Target, a DUF3168 domain-containing protein from an unclassified Brevundimonas: MNIATALRTAAETALRADPATVAVFSPSNVRLYPLAAPMPPVFPYGLMLTDVAGDDTECGEGSEVTLTLELFAREATHAESAAKVEAMAGAARKALTKTLTLAGHVVDDWEFQFDRAVSDPDVLTAHRSVSITYLTSASA

Starting minibinder: MSEERIEAAEEYVREALYQMAIQLLIHVRRALESGSEENVQDVIELVKIADPQLVEVIKKALQ

This is the structural model for those sequences.
């Protein structure tokens, strides 16, 4: 299993197993998609985007894989939407800033990158981006 | 056909187009920021996924 797929699978598993995350995403469904959400989507939802920084030729042993969650909430007011997506980001960050089990890989460490608001042209939609990098090596 | 039904169909299509544009812009930004050919390919793959979804949105709106 390539590292991007392994990371998306592990992240989805961790988020769906986390009660705080389940509570804020929607009671029974954590809507996360690896490339594109259905159109139109059901809110709240997120995209799980991965970026692989392939080779650290200086060390010769590791990969960096970055997970970015693009999270969207839509409530009755913009303030409620912002509060919702901030809660989603906070729960997801807490659930994901740890060593995950990636099939076929060893996670040596993790680095939190950012948690930030992103402008959205719809006044009722709040968009927030959360990013975490995992430092990995191949299974021996 | 009532004006309310027409407006609901238009809103349904508008929402789908808006969400498609937002997701496309997320992927375009990633491709531009990274310079990664894999991220460029993700943009192309998103367009390929979106095309049949838009067809289904339009079919549903016109029923």
């Amino acid at each position: 299993m390539n590292i991007a797929t392994a990371l998306r699978t592990a992240a989805e598993t961790a988020l769906r197993a986390d009660p705080a995350t389940v509570a804020v995403f929607s009671p029974s469904n954590v809507r996360l998609y690896p490339l594109a959400a259905p159109m139109p989507p059901v809110f709240p939802y997120g995209l799980m985007l991965t970026d692989v920084a392939g080779d650290d030729t200086e060390c010769g042993e590791g990969s960096e894989v970055t997970l970015t969650l693009e999270l969207f909430a839509r409530e009755a007011t913009h303030a409620e939407s912002a509060a919702k997506v901030e809660a989603m980001a906070g729960a997801a960050r807490k659930a994901l800033t740890k060593t995950l089990t990636l099939a076929g890989h060893v996670v040596d460490d993790w680095e939190f990158q950012f948690d930030r608001a992103v402008s959205d042209p719809d006044v009722l939609t709040a968009h927030r981006s959360v990013s975490i990098t995992y430092l990995t090596s191949a299974s021996a | 056909m009532s004006e309310e039904r027409i407006e609901a169909a238009e809103e349904y299509v508008r929402e789908a187009l808006y969400q498609m544009a937002i997701q496309l812009l997320i992927h375009v930004r990633r491709a531009l920021e990274s310079g990664s050919e894999e991220n460029v390919q993700d943009v192309i793959e998103l367009v390929k996924i979106a095309d049949p979804q838009l067809v289904e949105v339009i079919k549903k709106a016109l029923q």

All structures and outcomes described here were computed with a structural model, so they are plausible predictions that no measurement has confirmed.

## Design 1: D42G

Asp42, in the binder's second helix, rested against Leu35 in a target loop. With D42G, predicted binding was reduced. Glycine hardly reached Leu35, and the binder's Glu45 lost its contact there too. Removing the side chain probably left this leucine less covered, and glycine also tends to destabilize helices. The starting design remained the parent.

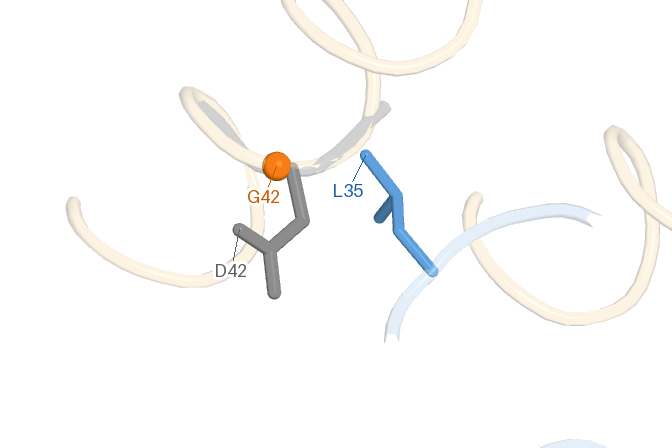
D42G beside target Leu35, with the old side chain in gray, the new one in orange and target residues in blue. Here and below, any dashes link polar atoms that lie close in one sampled model; only those that persist from model to model count as bonds in the text.

## Design 2: I22W and Q53R

Ile22, in the binder's first helix, packed against target Phe72 and Pro121, while Gln53, in the second, grazed the target loop from Ala37 to Met39. The modelled interface deteriorated, and neither edit was kept.

Trp22 hydrogen-bonded to target Asp120 and still met Pro121, but left Phe72. Arg53 bonded to the backbone of target Ala37 and lay against Met39. Elsewhere, binder Ile26 and Leu46 lost packing contacts. The larger side chains may have disturbed the fit, though their effects could not be separated.

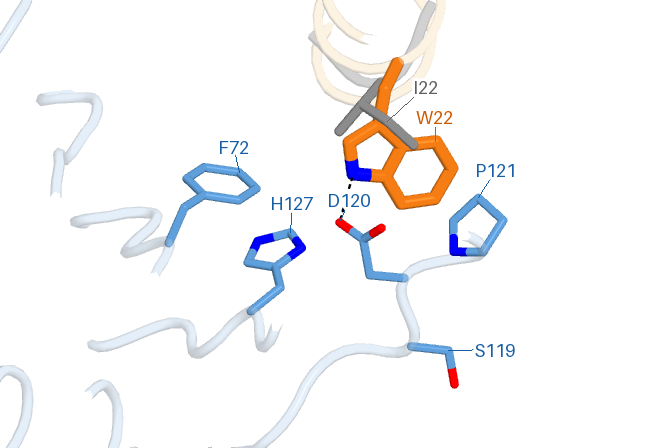
I22W near target Phe72, Asp120 and Pro121.

## Design 3: Y18K

Tyr18, in the binder's first helix, lay against target Pro121 and Asp122 and hydrogen-bonded to Asp120 and the Asp122 backbone. Y18K improved predicted binding and gave a new parent.

Lysine traded those contacts for a salt bridge with Asp122. A positive charge probably suited this acidic loop, especially with the binder's own Glu15 now close to Asp122. The hydrogen bond to target Tyr45 also passed from binder Gln19 to Gln23.

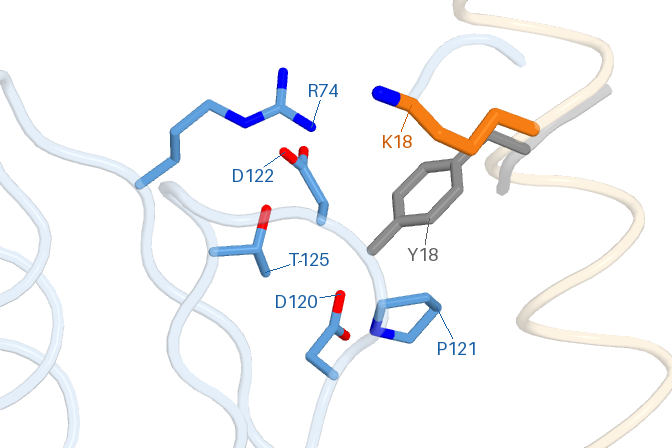
Y18K beside target Asp120, Pro121 and Asp122.

## Design 4: A16Y

Ala16, in the binder's first helix, sat against target Pro40. The modelled interface deteriorated with A16Y, so the parent stayed. Tyrosine packed on target Met39 instead, and binder Gln53 lost a hydrogen bond to the backbone of target Ala37. The ring was probably too large for a position so close to this loop.

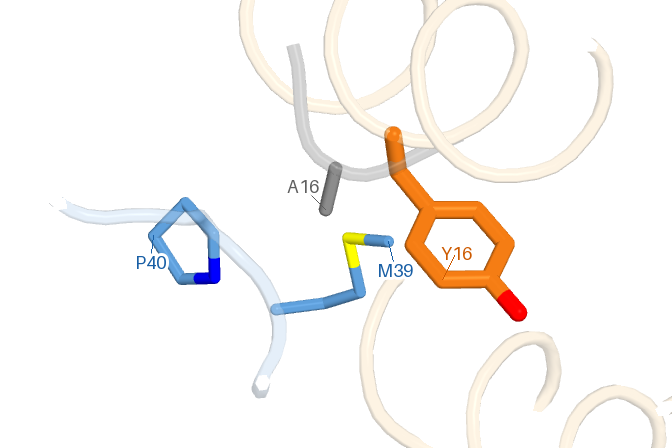
A16Y beside target Met39 and Pro40.

## Design 5: A16N and Q19F

Binder Ala16 touched target Pro40, and Gln19, a helical turn further on, packed against target Met39 and Pro41. Together, the edits sharply reduced predicted binding and were discarded.

Phe19 kept the glutamine's partners, but Asn16 only brushed the loop. Binder Tyr12 lost target Pro40, and binder Gln23 lost both its packing on Met39 and its bond to Tyr45. The helix seemed to sit less well along the loop, although this design could not show which edit was responsible.

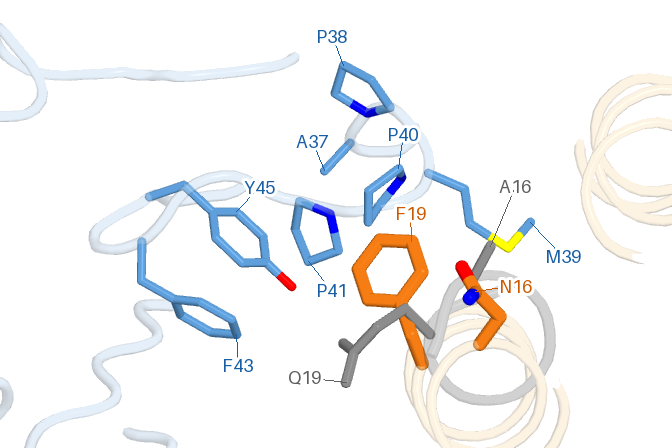
Q19F and A16N near target Met39, Pro40 and Pro41.

## Design 6: Q19F and I49R

In the parent, Gln19 lay against target Met39 and Pro41, and Ile49, in the second helix, only just reached target Leu35. Predicted binding was reduced, leaving the parent in place.

Phe19 extended its contacts to target Phe43, Arg74 and Asp122, and Arg49 packed on Leu35. However, binder Gln23 again lost its bond to target Tyr45, and binder Lys18 came near the like-charged target Arg74. These costs may have outweighed the added packing.

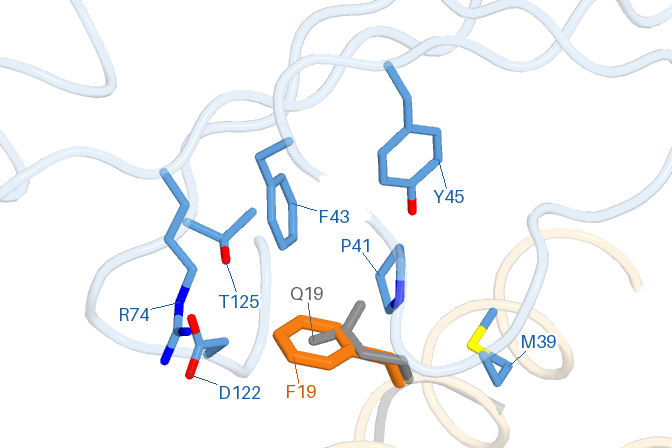
Q19F among target Met39, Pro41, Phe43 and Arg74.

## Design 7: Q19F and Q23H

Binder Gln19 touched target Met39 and Pro41. Gln23, one turn along, packed on target Ala36, Ala37 and Met39 and hydrogen-bonded to Tyr45 and the Ala37 backbone. The modelled interface improved, and both edits entered the parent.

Phe19 settled among target Met39, Pro41, Phe43, Phe72, Pro121 and Thr125, a largely nonpolar pocket suited to an aromatic ring. His23 kept the bond to Tyr45 while packing against it and Leu47. Both earlier Phe19 designs had lost that bond, so histidine may have been the more compatible neighbour. Neither edit was tested alone, and the gain belonged to the pair.

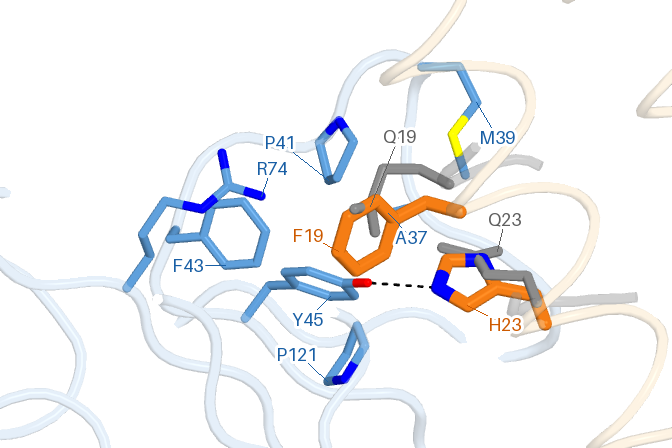
Q19F and Q23H near target Met39, Pro41, Phe43 and Tyr45.

## Design 8: Q53D

Binder Gln53 hydrogen-bonded to the backbone of target Ala37. Q53D reduced predicted binding and was not retained. Aspartate made no lasting contact with the target, and binder Phe19 and Ile49 also lost some packing. Shorter than glutamine and unable to donate a hydrogen bond when charged, it was probably a poor partner for this backbone.

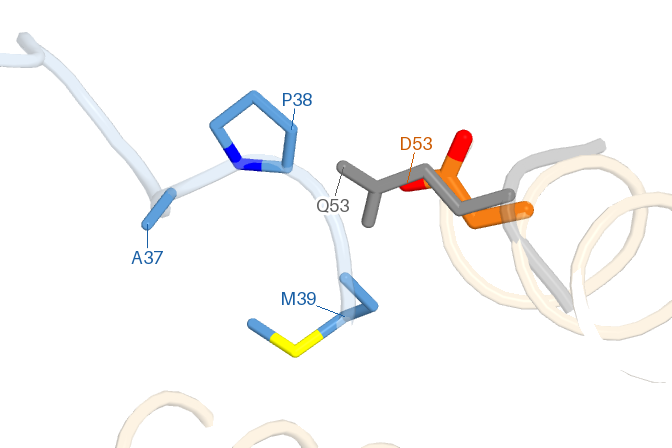
Q53D beside target Ala37, Pro38 and Met39.

## Design 9: D42E

Binder Asp42 still rested on target Leu35. Lengthening it with D42E improved predicted binding, and this design became the parent.

Glu42 only grazed Leu35 and target Arg8. Nearby, binder Leu46 gained contact with Leu35 and binder Ile49 with target Ala36, although binder His27 lost its bond to the Leu35 backbone. Glutamate favors helices more than aspartate does and could bring its charge nearer Arg8. Either might have helped, but no salt bridge appeared.

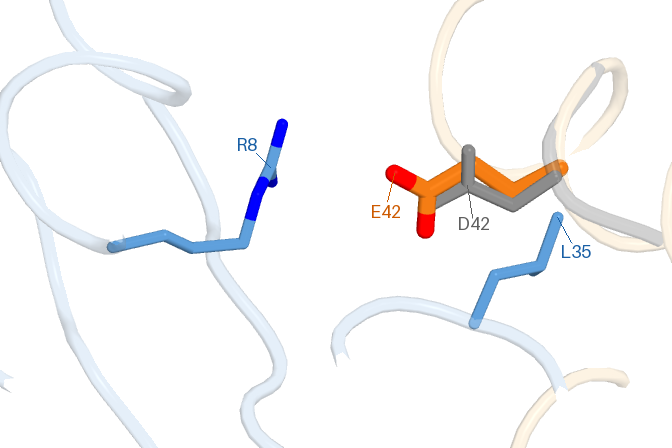
D42E near target Arg8 and Leu35.

## Design 10: E38L

Glu38, early in the binder's second helix, made only faint contact with target Val52. After E38L, the modelled interface deteriorated severely, and the edit was dropped. The variant could not be placed on the target with confidence, and the glutamate's slight contact did not explain so large a loss.

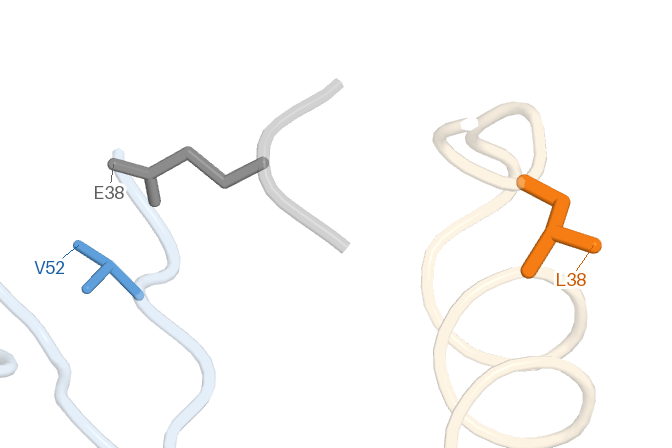
E38L near target Val52, with the variant laid onto the parent's pose.

## Design 11: E45L

Binder Glu45, in the second helix, lay at the edge of target Leu35. Predicted binding was essentially unchanged by E45L, and the parent was kept. Leucine did pack against Leu35, but a nonpolar contact at this margin apparently added little.

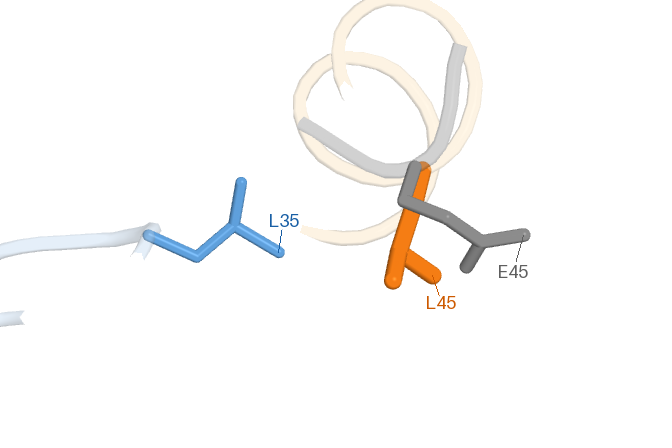
E45L beside target Leu35.

## Design 12: N39H

Asn39, in the binder's second helix, hydrogen-bonded to Asp51 on a target strand. N39H reduced predicted binding and was set aside. Histidine preserved the bond and added packing on Asp51, while binder His27 regained its bond to the backbone of target Leu35. These contacts did not account for the decline.

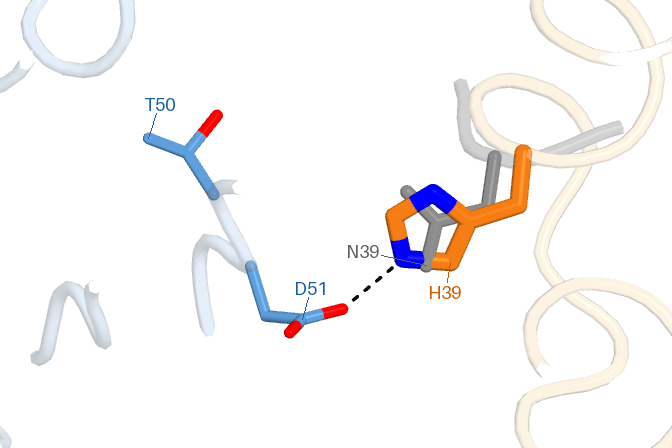
N39H beside target Thr50 and Asp51.

## Design 13: E42V

The parent's Glu42 lightly touched target Arg8 and Leu35. With E42V the modelled interface deteriorated, so glutamate stayed.

Valine brushed Leu35 but did not reach Arg8, and binder Leu46 lost its packing on target Leu35 and Ala36. Like glycine, valine lacks a charge and is less suited to helices than glutamate. The edits at this position together suggested a preference for a long, acidic, helix-forming residue.

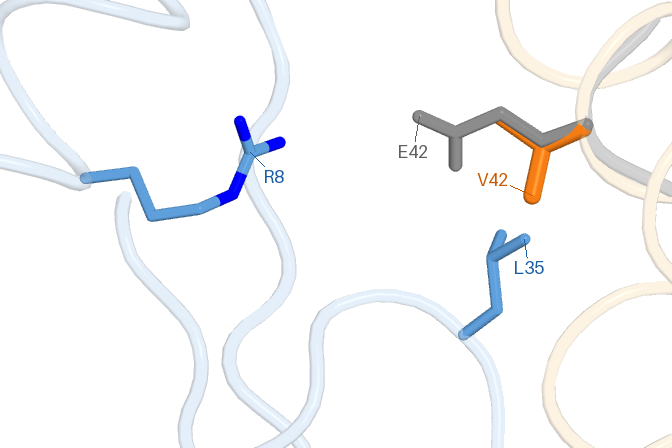
E42V near target Arg8 and Leu35.

## Design 14: E15Q and I26E

In the binder's first helix, Glu15 formed a salt bridge with target Arg74, touched Pro40 and lay near Asp122, while Ile26 packed on target Glu70 and His127. Predicted binding was greatly reduced, and neither edit was carried forward.

No reliable bound structure emerged. Glutamine removed the charge that paired with Arg74, and glutamate at 26 would have placed an acid beside Glu70. Either or both could have caused the loss.

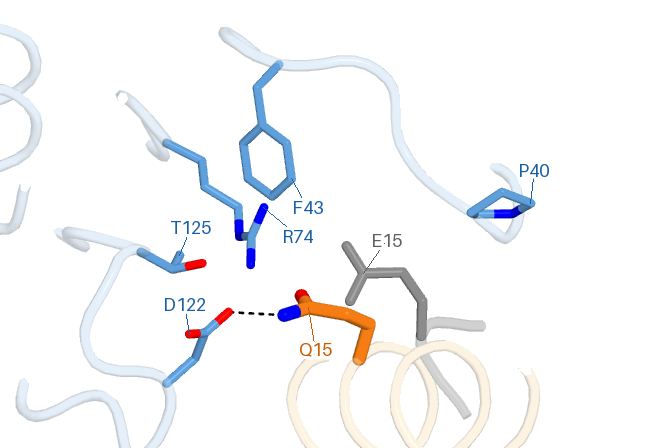
E15Q near target Pro40, Arg74 and Asp122.

## Design 15: A16N

In the parent, Ala16 packed against both target Met39 and Pro40. On its own, A16N reduced predicted binding, and alanine was retained.

Asn16 kept only Pro40, binder Glu15 lost contact with that proline, and binder Lys18 lost its salt bridge to target Asp122. As with tyrosine, a larger residue here probably shifted the helix against the loop. Asparagine may therefore have contributed to the loss in design 5.

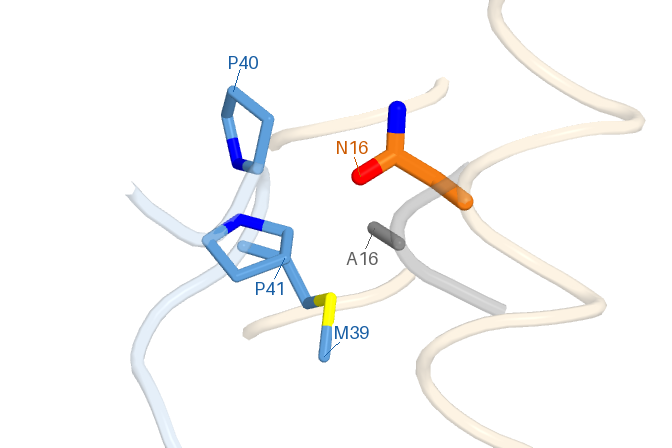
A16N beside target Met39, Pro40 and Pro41.

## Design 16: K18I and Q53I

Binder Lys18 formed a salt bridge with target Asp122, and binder Gln53 bonded to the backbone of target Ala37. The modelled interface deteriorated markedly, and the parent stood.

Ile18 scarcely touched Asp122, while Ile53 packed on target Met39. Isoleucine's side chain could make neither polar interaction, and the new packing apparently did not compensate. How much each edit cost was unknown.

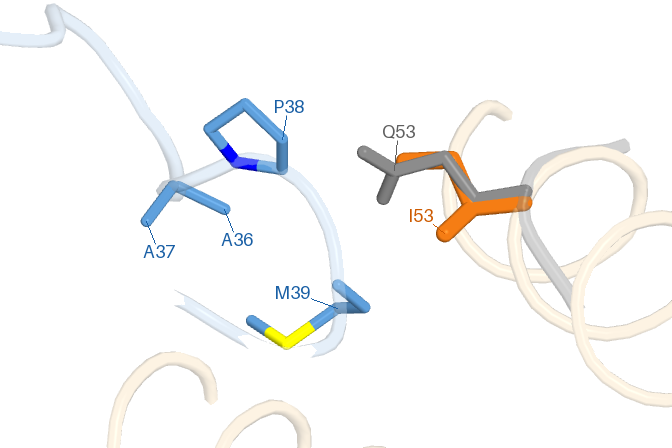
Q53I beside target Ala37, Pro38 and Met39.

## Design 17: E15Y

Binder Glu15 paired with target Arg74 and touched Pro40, with the like-charged Asp122 nearby. E15Y caused a large reduction in predicted binding and was not adopted.

Tyrosine packed on Pro40 and Arg74 but could not form the salt bridge, and binder Phe19 lost contact with target Phe72, Pro121 and Thr125. Both designs that removed this charge fared much worse, suggesting that attraction to Arg74 outweighed any repulsion from Asp122.

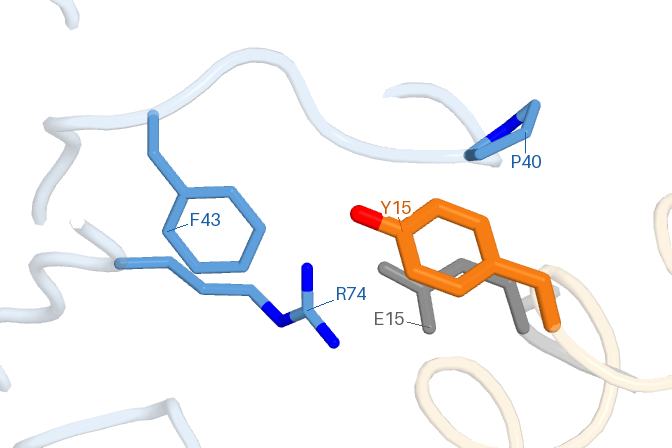
E15Y beside target Pro40, Phe43 and Arg74.

## The final design

Design 9 was the best overall. It carried Y18K, Q19F, Q23H and D42E, its interface was modelled with confidence, and its predicted binding was greatly improved over the start.

Final sequence: MSEERIEAAEEYVREALKFMAIHLLIHVRRALESGSEENVQEVIELVKIADPQLVEVIKKALQ

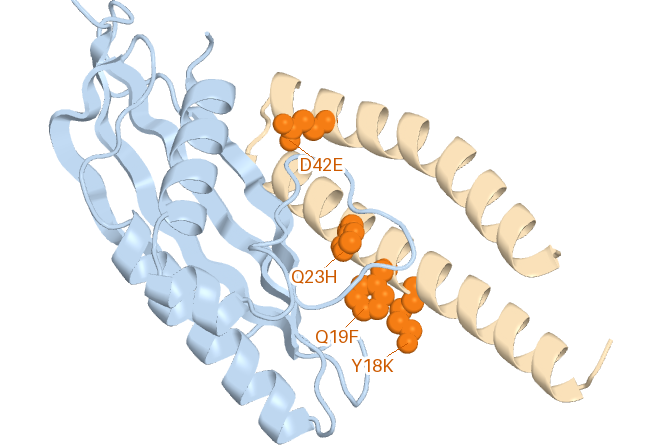
The final complex, with the target in pale blue, the binder in pale orange and side chains that differ from the start as orange spheres.

## What the target wants

The predictions favored a first helix with a packed centre and matched charges beside it. Binder Phe19 filled the pocket around target Met39, Pro41, Phe43 and Phe72, but helped only when paired with His23, which bonded to target Tyr45. Binder Ile22 and Ile26 extended the packing, and position 16 did best as a small alanine against the target loop. An acid at binder position 15 suited target Arg74, and a lysine at 18 suited target Asp122. Binder Arg30 paired with target Asp51, though it was never varied.

On the second helix, the predictions favored glutamate at 42, asparagine at 39 facing target Asp51, and glutamine at 53 for the backbone of target Ala37. Binder Leu46 and Ile49 covered target Leu35 and Ala36, while position 45 accepted either glutamate or leucine.

The predictions argued against enlarging position 16, placing glycine or valine at 42, shortening 53 to aspartate, or putting leucine at 38. They also disfavored trading the salt bridges for uncharged side chains, and added contacts alone were no assurance of a better modelled interface.